# Computed interface of a helical minibinder on a DUF3284 domain-containing protein

## The surface the binder covers

The binder covers a mostly greasy surface. Aromatic and aliphatic side chains from a helical stretch of the target lie beside the edges of several strands, and charged residues dot the rim. The target is a DUF3284 domain-containing protein from Bacillaceae, and the binder is a 79-residue minibinder with three interface helices. All structures here are predicted, and every binding label is derived from scoring those models, not from a measurement.

Target sequence: MKKILCYHYETYFPEVKAQDIFTCLHYDRHVLKWNNQVIENIYKTNEDEITEGSTYISRMKIDKKEIEVEALIIKMEIPNKFAVETKTKEGRSMTEYYLEEDSEGTNFKVIVSLIPTNLFYYSLTVTMKWSFKFIYNDLFDHFREYVYHYIDEIDTLDRSSLS

Starting binder sequence: MAADGEEADEILQREILEVLKREHPDKYRKFKSIVFKIALHLSGDDEEAKEIAEDLKEIQEILEEIARRLRRRRRRRRR

This is the structural model for those sequences.
Amino acid sequence: MKKILCYHYETYFPEVKAQDIFTCLHYDRHVLKWNNQVIENIYKTNEDEITEGSTYISRMKIDKKEIEVEALIIKMEIPNKFAVETKTKEGRSMTEYYLEEDSEGTNFKVIVSLIPTNLFYYSLTVTMKWSFKFIYNDLFDHFREYVYHYIDEIDTLDRSSLS
Amino acid sequence: MAADGEEADEILQREILEVLKREHPDKYRKFKSIVFKIALHLSGDDEEAKEIAEDLKEIQEILEEIARRLRRRRRRRRR
Repeated sequence: MKKILCYHYETYFPEVKAQDIFTCLHYDRHVLKWNNQVIENIYKTNEDEITEGSTYISRMKIDKKEIEVEALIIKMEIPNKFAVETKTKEGRSMTEYYLEEDSEGTNFKVIVSLIPTNLFYYSLTVTMKWSFKFIYNDLFDHFREYVYHYIDEIDTLDRSSLS
Repeated sequence: MAADGEEADEILQREILEVLKREHPDKYRKFKSIVFKIALHLSGDDEEAKEIAEDLKEIQEILEEIARRLRRRRRRRRR
């Protein structure tokens, strides 16, 4: 089936480095704090060794049920690009993150795309694209808030560790 | 082309969602659940997909009612 662009988000993080945003996207100790849908991710290796082509199992909570989906890392260019694909019998979902640092902060972009397997899912997806903006804007606004909490936390630790 | 009013639409949409969370928390939870089911292709067979579409149509009607109310409030301010 044809790829459907379902969601696009763009925001700017004044005074935040791309690496700090990437850290919040990639490492579970952060992901579990800003994304309530993820319970845990189960890796074959250490998180630091994950790269393009790595797969993992994401255990998620959807509508009070726990499910497992296999995720594939389809792009990883630290700290500028990160993309994950999930696949089920009903289709494929891709989420792509792009980070561009400038002298004053970092531009952050998210793209969500779907590739349904049949006409019912294709029609549902096309007619329901409007709904992604409501829920995903809320998710990534919360992510943005979390990034600043993280930055404040590491700035505090840095001051505490001065000798 | 389609850029007209996008920023204003996003601001209004965020306000609409906040009203939904406050006034219809069960519909907000259902709405969020449905969006993630679609995003992860977890809607199952065609019957489940039809049920999801019907639920989203109901939610859309609630969101449109909230939108009309918020637009009336904005117009009173501009008088």

Helix 2 of the binder sits at the center. Its Phe31, Val35, Phe36 and Ile38 lie against target residues between Met128 and Tyr136, while Lys37 pairs with target Asp63. Helix 1 runs past target Lys133, Asn137 and Asp138, and helix 3 reaches target Met128, Trp130 and Phe134. Each variant below is compared with the parent sequence, meaning the best design so far.

## The center of helix 2

The first variant carries F36Q. If we introduce this swap, what we will see is much looser predicted binding. In the parent sequence, binder Phe36 packs against target Gln37, Ile135 and Tyr136; with Gln36 the model no longer settles on a reliable pose. A likely reason is that a polar amide replaces an aromatic ring in a largely greasy pocket.

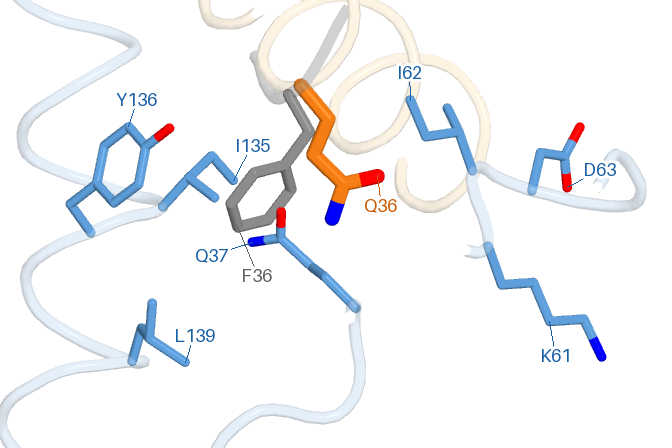
Close-up of F36Q, with the old side chain gray, the new one orange and target residues including Gln37, Ile135 and Tyr136 blue. These views use one predicted model apiece and draw its polar contacts as dashes; the text counts only contacts that most of the models share.

The next variant pairs I16N with I38Y. Affinity annotation (I16N/I38Y): a large predicted decline from the running best. Asn16 loses the packing of Ile16 on target Phe134. Tyr38 keeps target Met128 and Phe132 and adds Glu90, Leu124 and a hydrogen bond to Thr125, but the pose shifts and Gln13 and Arg14 lose their contacts with the target. Tyrosine's bulk may drive the shift, though the two swaps are not separated.

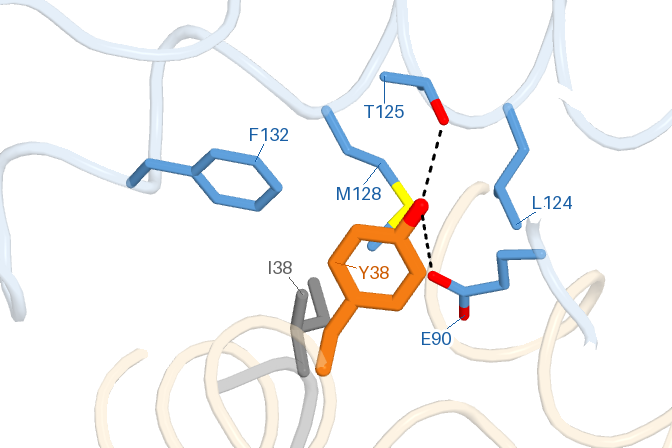
Close-up of I38Y from the paired variant, the old binder laid onto the new pose, with target Glu90, Leu124, Thr125, Met128 and Phe132.

K37E reverses a charge. Scoring of this swap against the target places it far below the running best, as a prediction. Lys37 packs on target Ile62 and forms a salt bridge with target Asp63; Glu37 leaves no dependable pose. Two acids facing each other would be expected to repel.

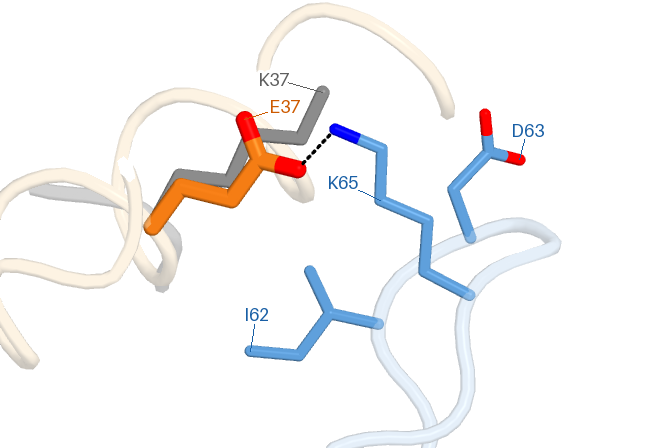
Close-up of K37E beside target Ile62, Asp63 and Lys65.

F36Y returns to the Phe36 pocket and keeps the ring. If we introduce it, what we will see is, again, much looser predicted binding, and the interface is not modelled with confidence. Tyrosine differs from phenylalanine by one hydroxyl, so added polarity is the plausible problem, in line with Gln36.

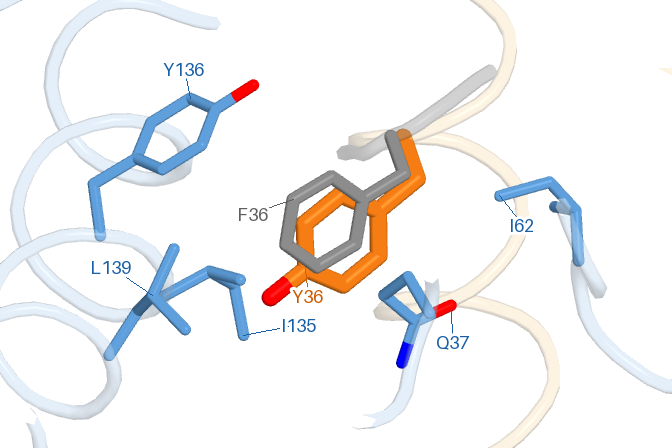
Close-up of F36Y with target Gln37, Ile62, Ile135, Tyr136 and Leu139.

I38A trims a side chain. Affinity annotation (I38A): a large predicted decline from the running best. Ala38 still touches target Phe132 but loses target Met128, and nearby Ala39 also loses Phe132. The small methyl group probably fills too little of this greasy site.

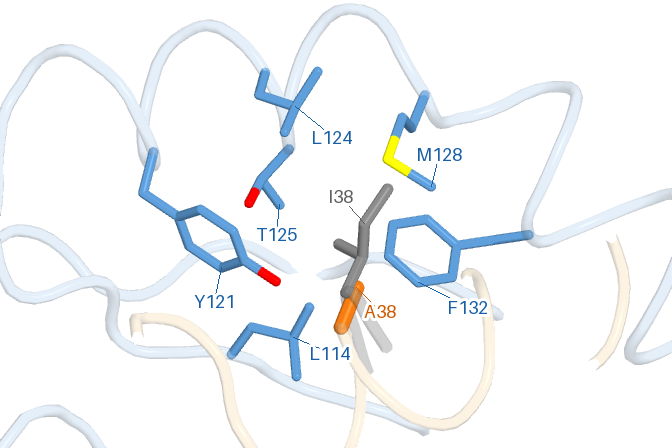
Close-up of I38A with target Leu124, Met128 and Phe132 among the residues drawn.

F31W enlarges an aromatic. Scoring of this swap places it far below the running best in the predictions. Phe31 packs on target Trp130, Ser131, Phe134 and Ile135; with Trp31 no trustworthy pose emerges. The larger indole may not fit the space that phenylalanine occupies.

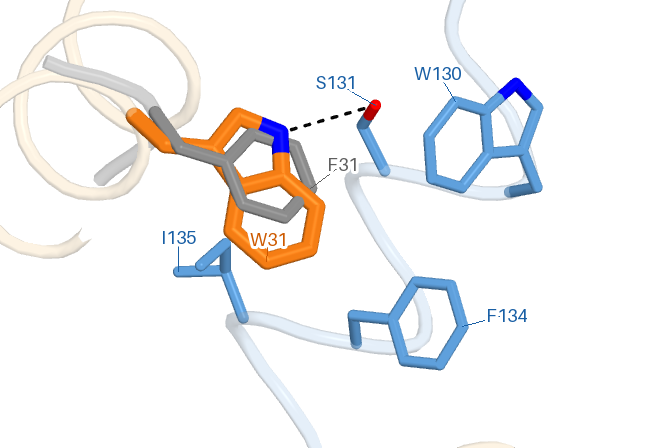
Close-up of F31W with target Trp130, Ser131, Phe134 and Ile135.

## The acidic edge near Asp138

Y28H lies at the start of helix 2. If we introduce it, what we will see is much looser predicted binding. Tyr28 hydrogen-bonds to target Asp138, whereas His28 makes no lasting contact with the target. Leu17 also loses its packing on Asp138, and Arg14 its packing on target Asn137. Losing the tyrosine's hydrogen bond probably contributes.

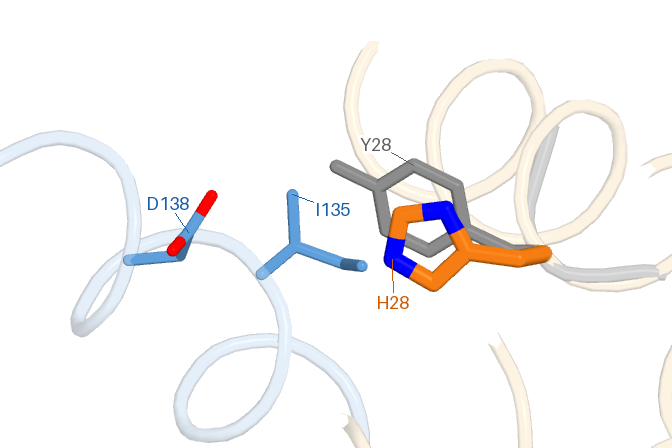
Close-up of Y28H with target Ile135 and Asp138.

E18F changes a helix 1 residue near the same acid. Affinity annotation (E18F): a predicted improvement over the running best. Glu18 sits close to target Asp138, and both are negative. Phe18 makes no steady contact of its own, so the gain more likely reflects relief from repulsion than new packing. E18F is carried forward into the parent sequence.

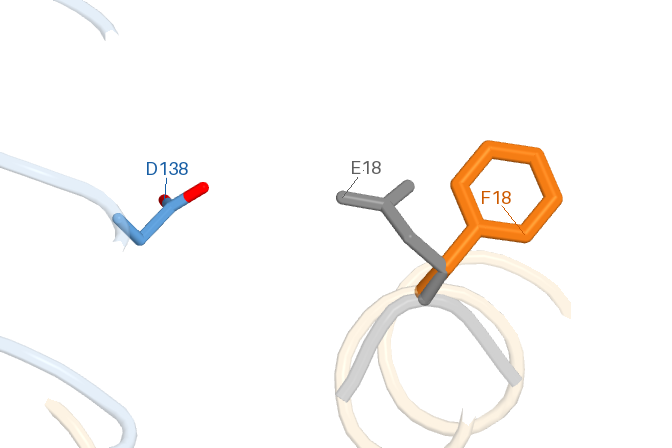
Close-up of E18F beside target Asp138.

## Helix 2 in the updated parent

This variant joins F31W to K32Q. Scoring of F31W/K32Q places it below the running best, by a plain predicted margin. Trp31 keeps target Ser131, Phe134 and Ile135 and gains a hydrogen bond to Ser131, and Gln32 still packs on Ile135. However, Arg14, Ile38 and Ala39 each lose a target contact. The bulk of tryptophan may disturb its neighbors, but the pair does not show which swap matters.

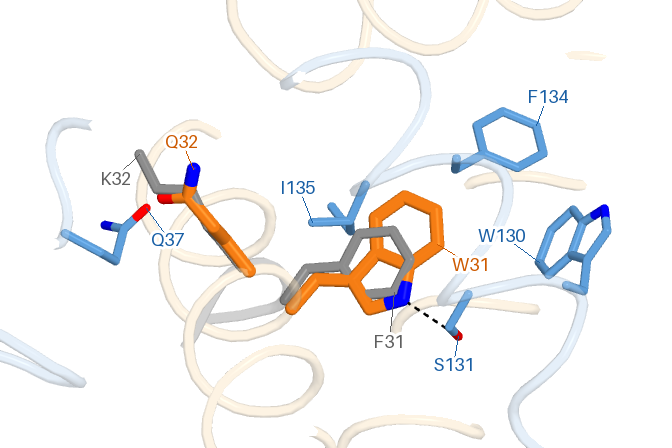
Close-up of F31W/K32Q with target Gln37, Trp130, Ser131, Phe134 and Ile135.

F36T comes together with I38L. If we introduce both, what we will see is much looser predicted binding, with no reliable pose. Phe36 packs on target Gln37, Ile62, Ile135 and Tyr136, and Ile38 on target Met128 and Phe132. Threonine is smaller and more polar than phenylalanine, which may explain the loss, though this variant cannot clear Leu38.

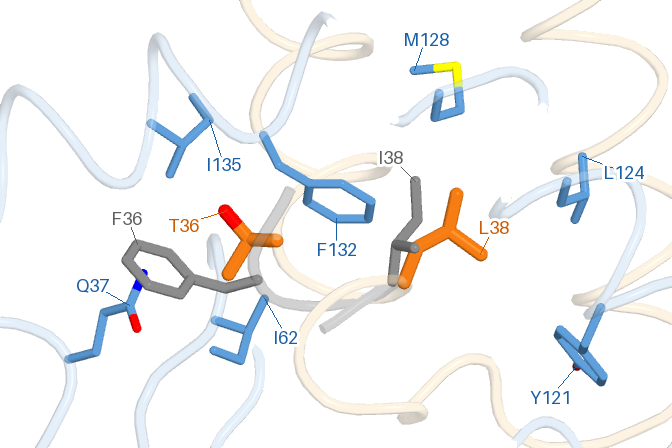
Close-up of F36T/I38L with target Gln37, Ile62, Leu124, Met128, Phe132 and Ile135 among the residues drawn.

## Helix 3 and its neighbors in helix 2

L56H moves to helix 3. Affinity annotation (L56H): a plain predicted decline from the running best. Leu56 packs on target Met128, Trp130 and Ser131. His56 keeps Met128, adds Thr127 and hydrogen-bonds to Ser131, but loses Trp130, as does Gln60. The polar ring seems a poorer match for this greasy patch than leucine.

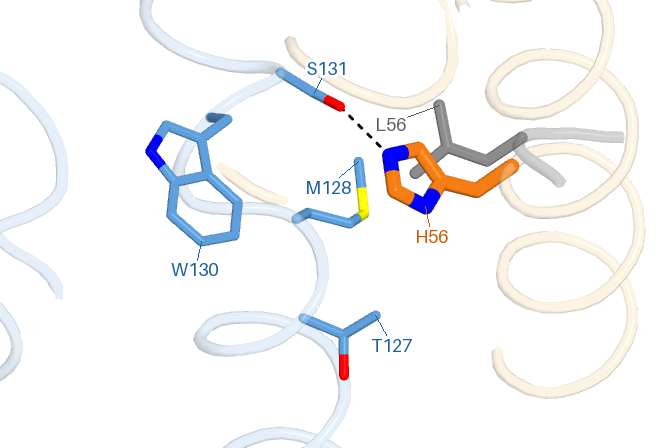
Close-up of L56H with target Thr127, Met128, Trp130 and Ser131.

V35E and L40Y come next, as a pair. Scoring of V35E/L40Y places it far below the running best in the predictions, without a dependable pose. Val35 packs on target Ser131, Phe132, Ile135 and Tyr136, and Leu40 on target Met60. A charged glutamate suits that largely greasy surroundings poorly, but the effect of Tyr40 is not isolated.

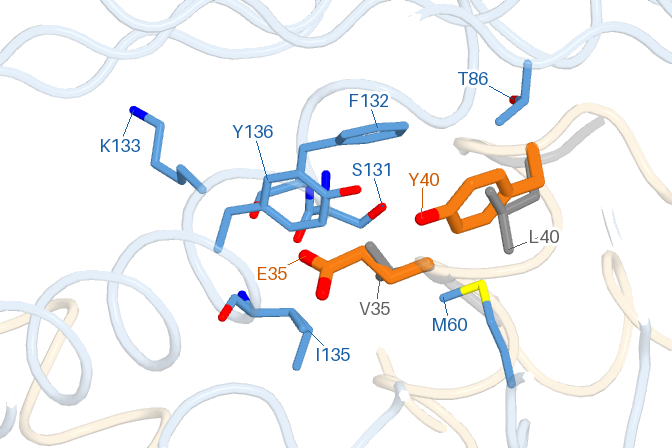
Close-up of V35E/L40Y laid onto the earlier design's pose, with target Met60, Phe132, Ile135 and Tyr136 among the residues drawn.

I52L swaps one aliphatic for another in helix 3. If we introduce it, what we will see is much looser predicted binding. Neither Ile52 nor Leu52 holds a steady target contact. Val35, Ile38 and Ala39 each lose one, but nothing at position 52 itself explains so large a drop.

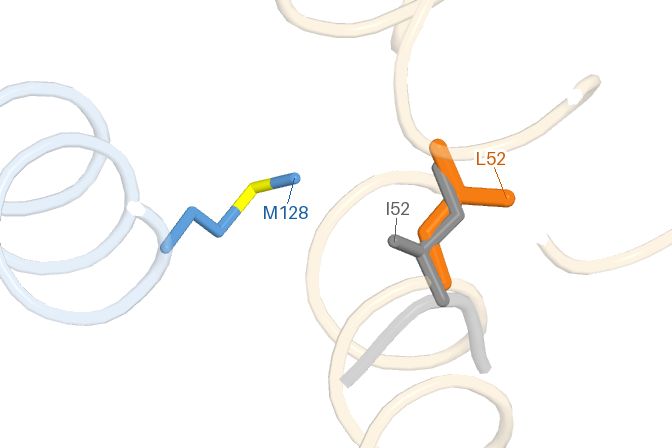
Close-up of I52L near target Met128.

I38L now appears with A53I. Affinity annotation (I38L/A53I): a predicted improvement over the running best. Leu38 keeps target Met128 and Phe132 and adds Leu124. Ala53 only grazes Met128, while Ile53 packs on both Leu124 and Met128. More greasy contact is a reasonable explanation, with the credit shared between the swaps. Both are carried forward.

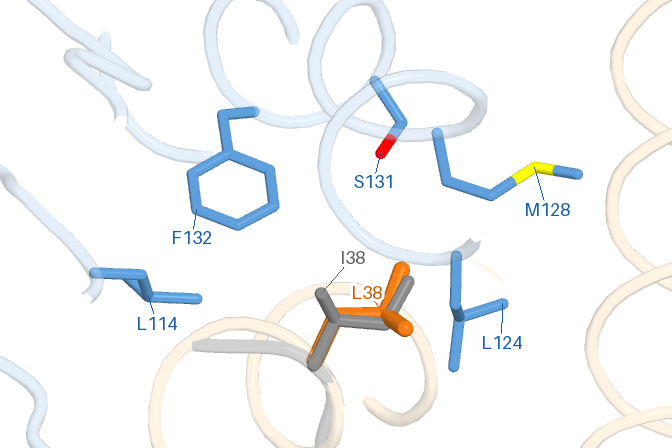
Close-up of I38L from the paired variant, with target Leu124, Met128 and Phe132 among the residues drawn.

F31W is tested alone in this newest parent sequence. Scoring of the swap places it far below the running best, again as a prediction. Phe31 packs on target Ser131, Phe134 and Ile135, and Trp31 yields no confident model. Excess size remains the simplest inference.

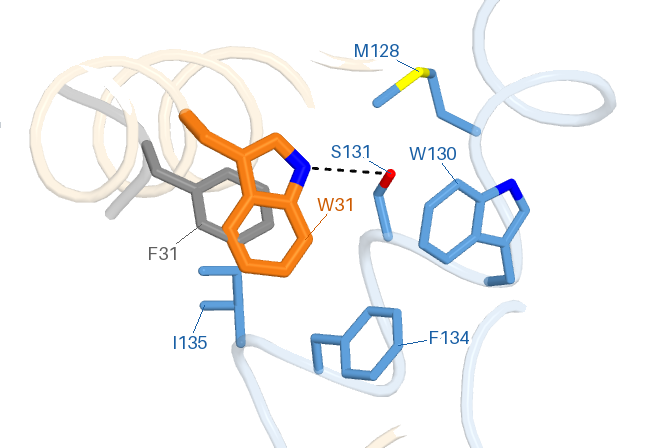
Close-up of F31W with target Met128, Trp130, Ser131, Phe134 and Ile135.

The best predicted design is therefore the starting sequence with E18F/I38L/A53I.

Final binder sequence: MAADGEEADEILQREILFVLKREHPDKYRKFKSIVFKLALHLSGDDEEAKEIIEDLKEIQEILEEIARRLRRRRRRRRR

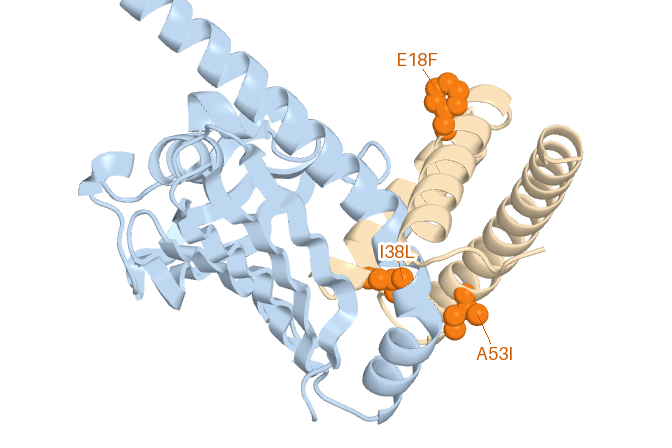
The whole final complex, target pale blue and binder pale orange, with the side chains that differ from the start as orange spheres.

## What this target asks of a binder

The predictions favor a greasy helix 2 flanked by well-placed charges. Position 36 calls for phenylalanine: glutamine and tyrosine each fail alone, and threonine fails in a pair. Position 31 also favors phenylalanine, since tryptophan scores worse in all three variants that carry it. Position 38 suits a mid-sized aliphatic. Alanine appears too small, tyrosine does poorly alongside I16N, and leucine succeeds only in company with A53I.

Around that core, Lys37 should stay positive to face target Asp63, and acids are best kept away from target Asp138. Tyr28 is worth keeping, although its hydrogen bond to Asp138 is absent from the final model. In helix 3, leucine at 56 is preferred to histidine, and an aliphatic at 53 looks promising, with its separate effect unknown. Ile52 is best left alone, for reasons the contacts do not reveal. Valine at 35 and leucine at 40 are the safer choices, as their replacements were only tried together.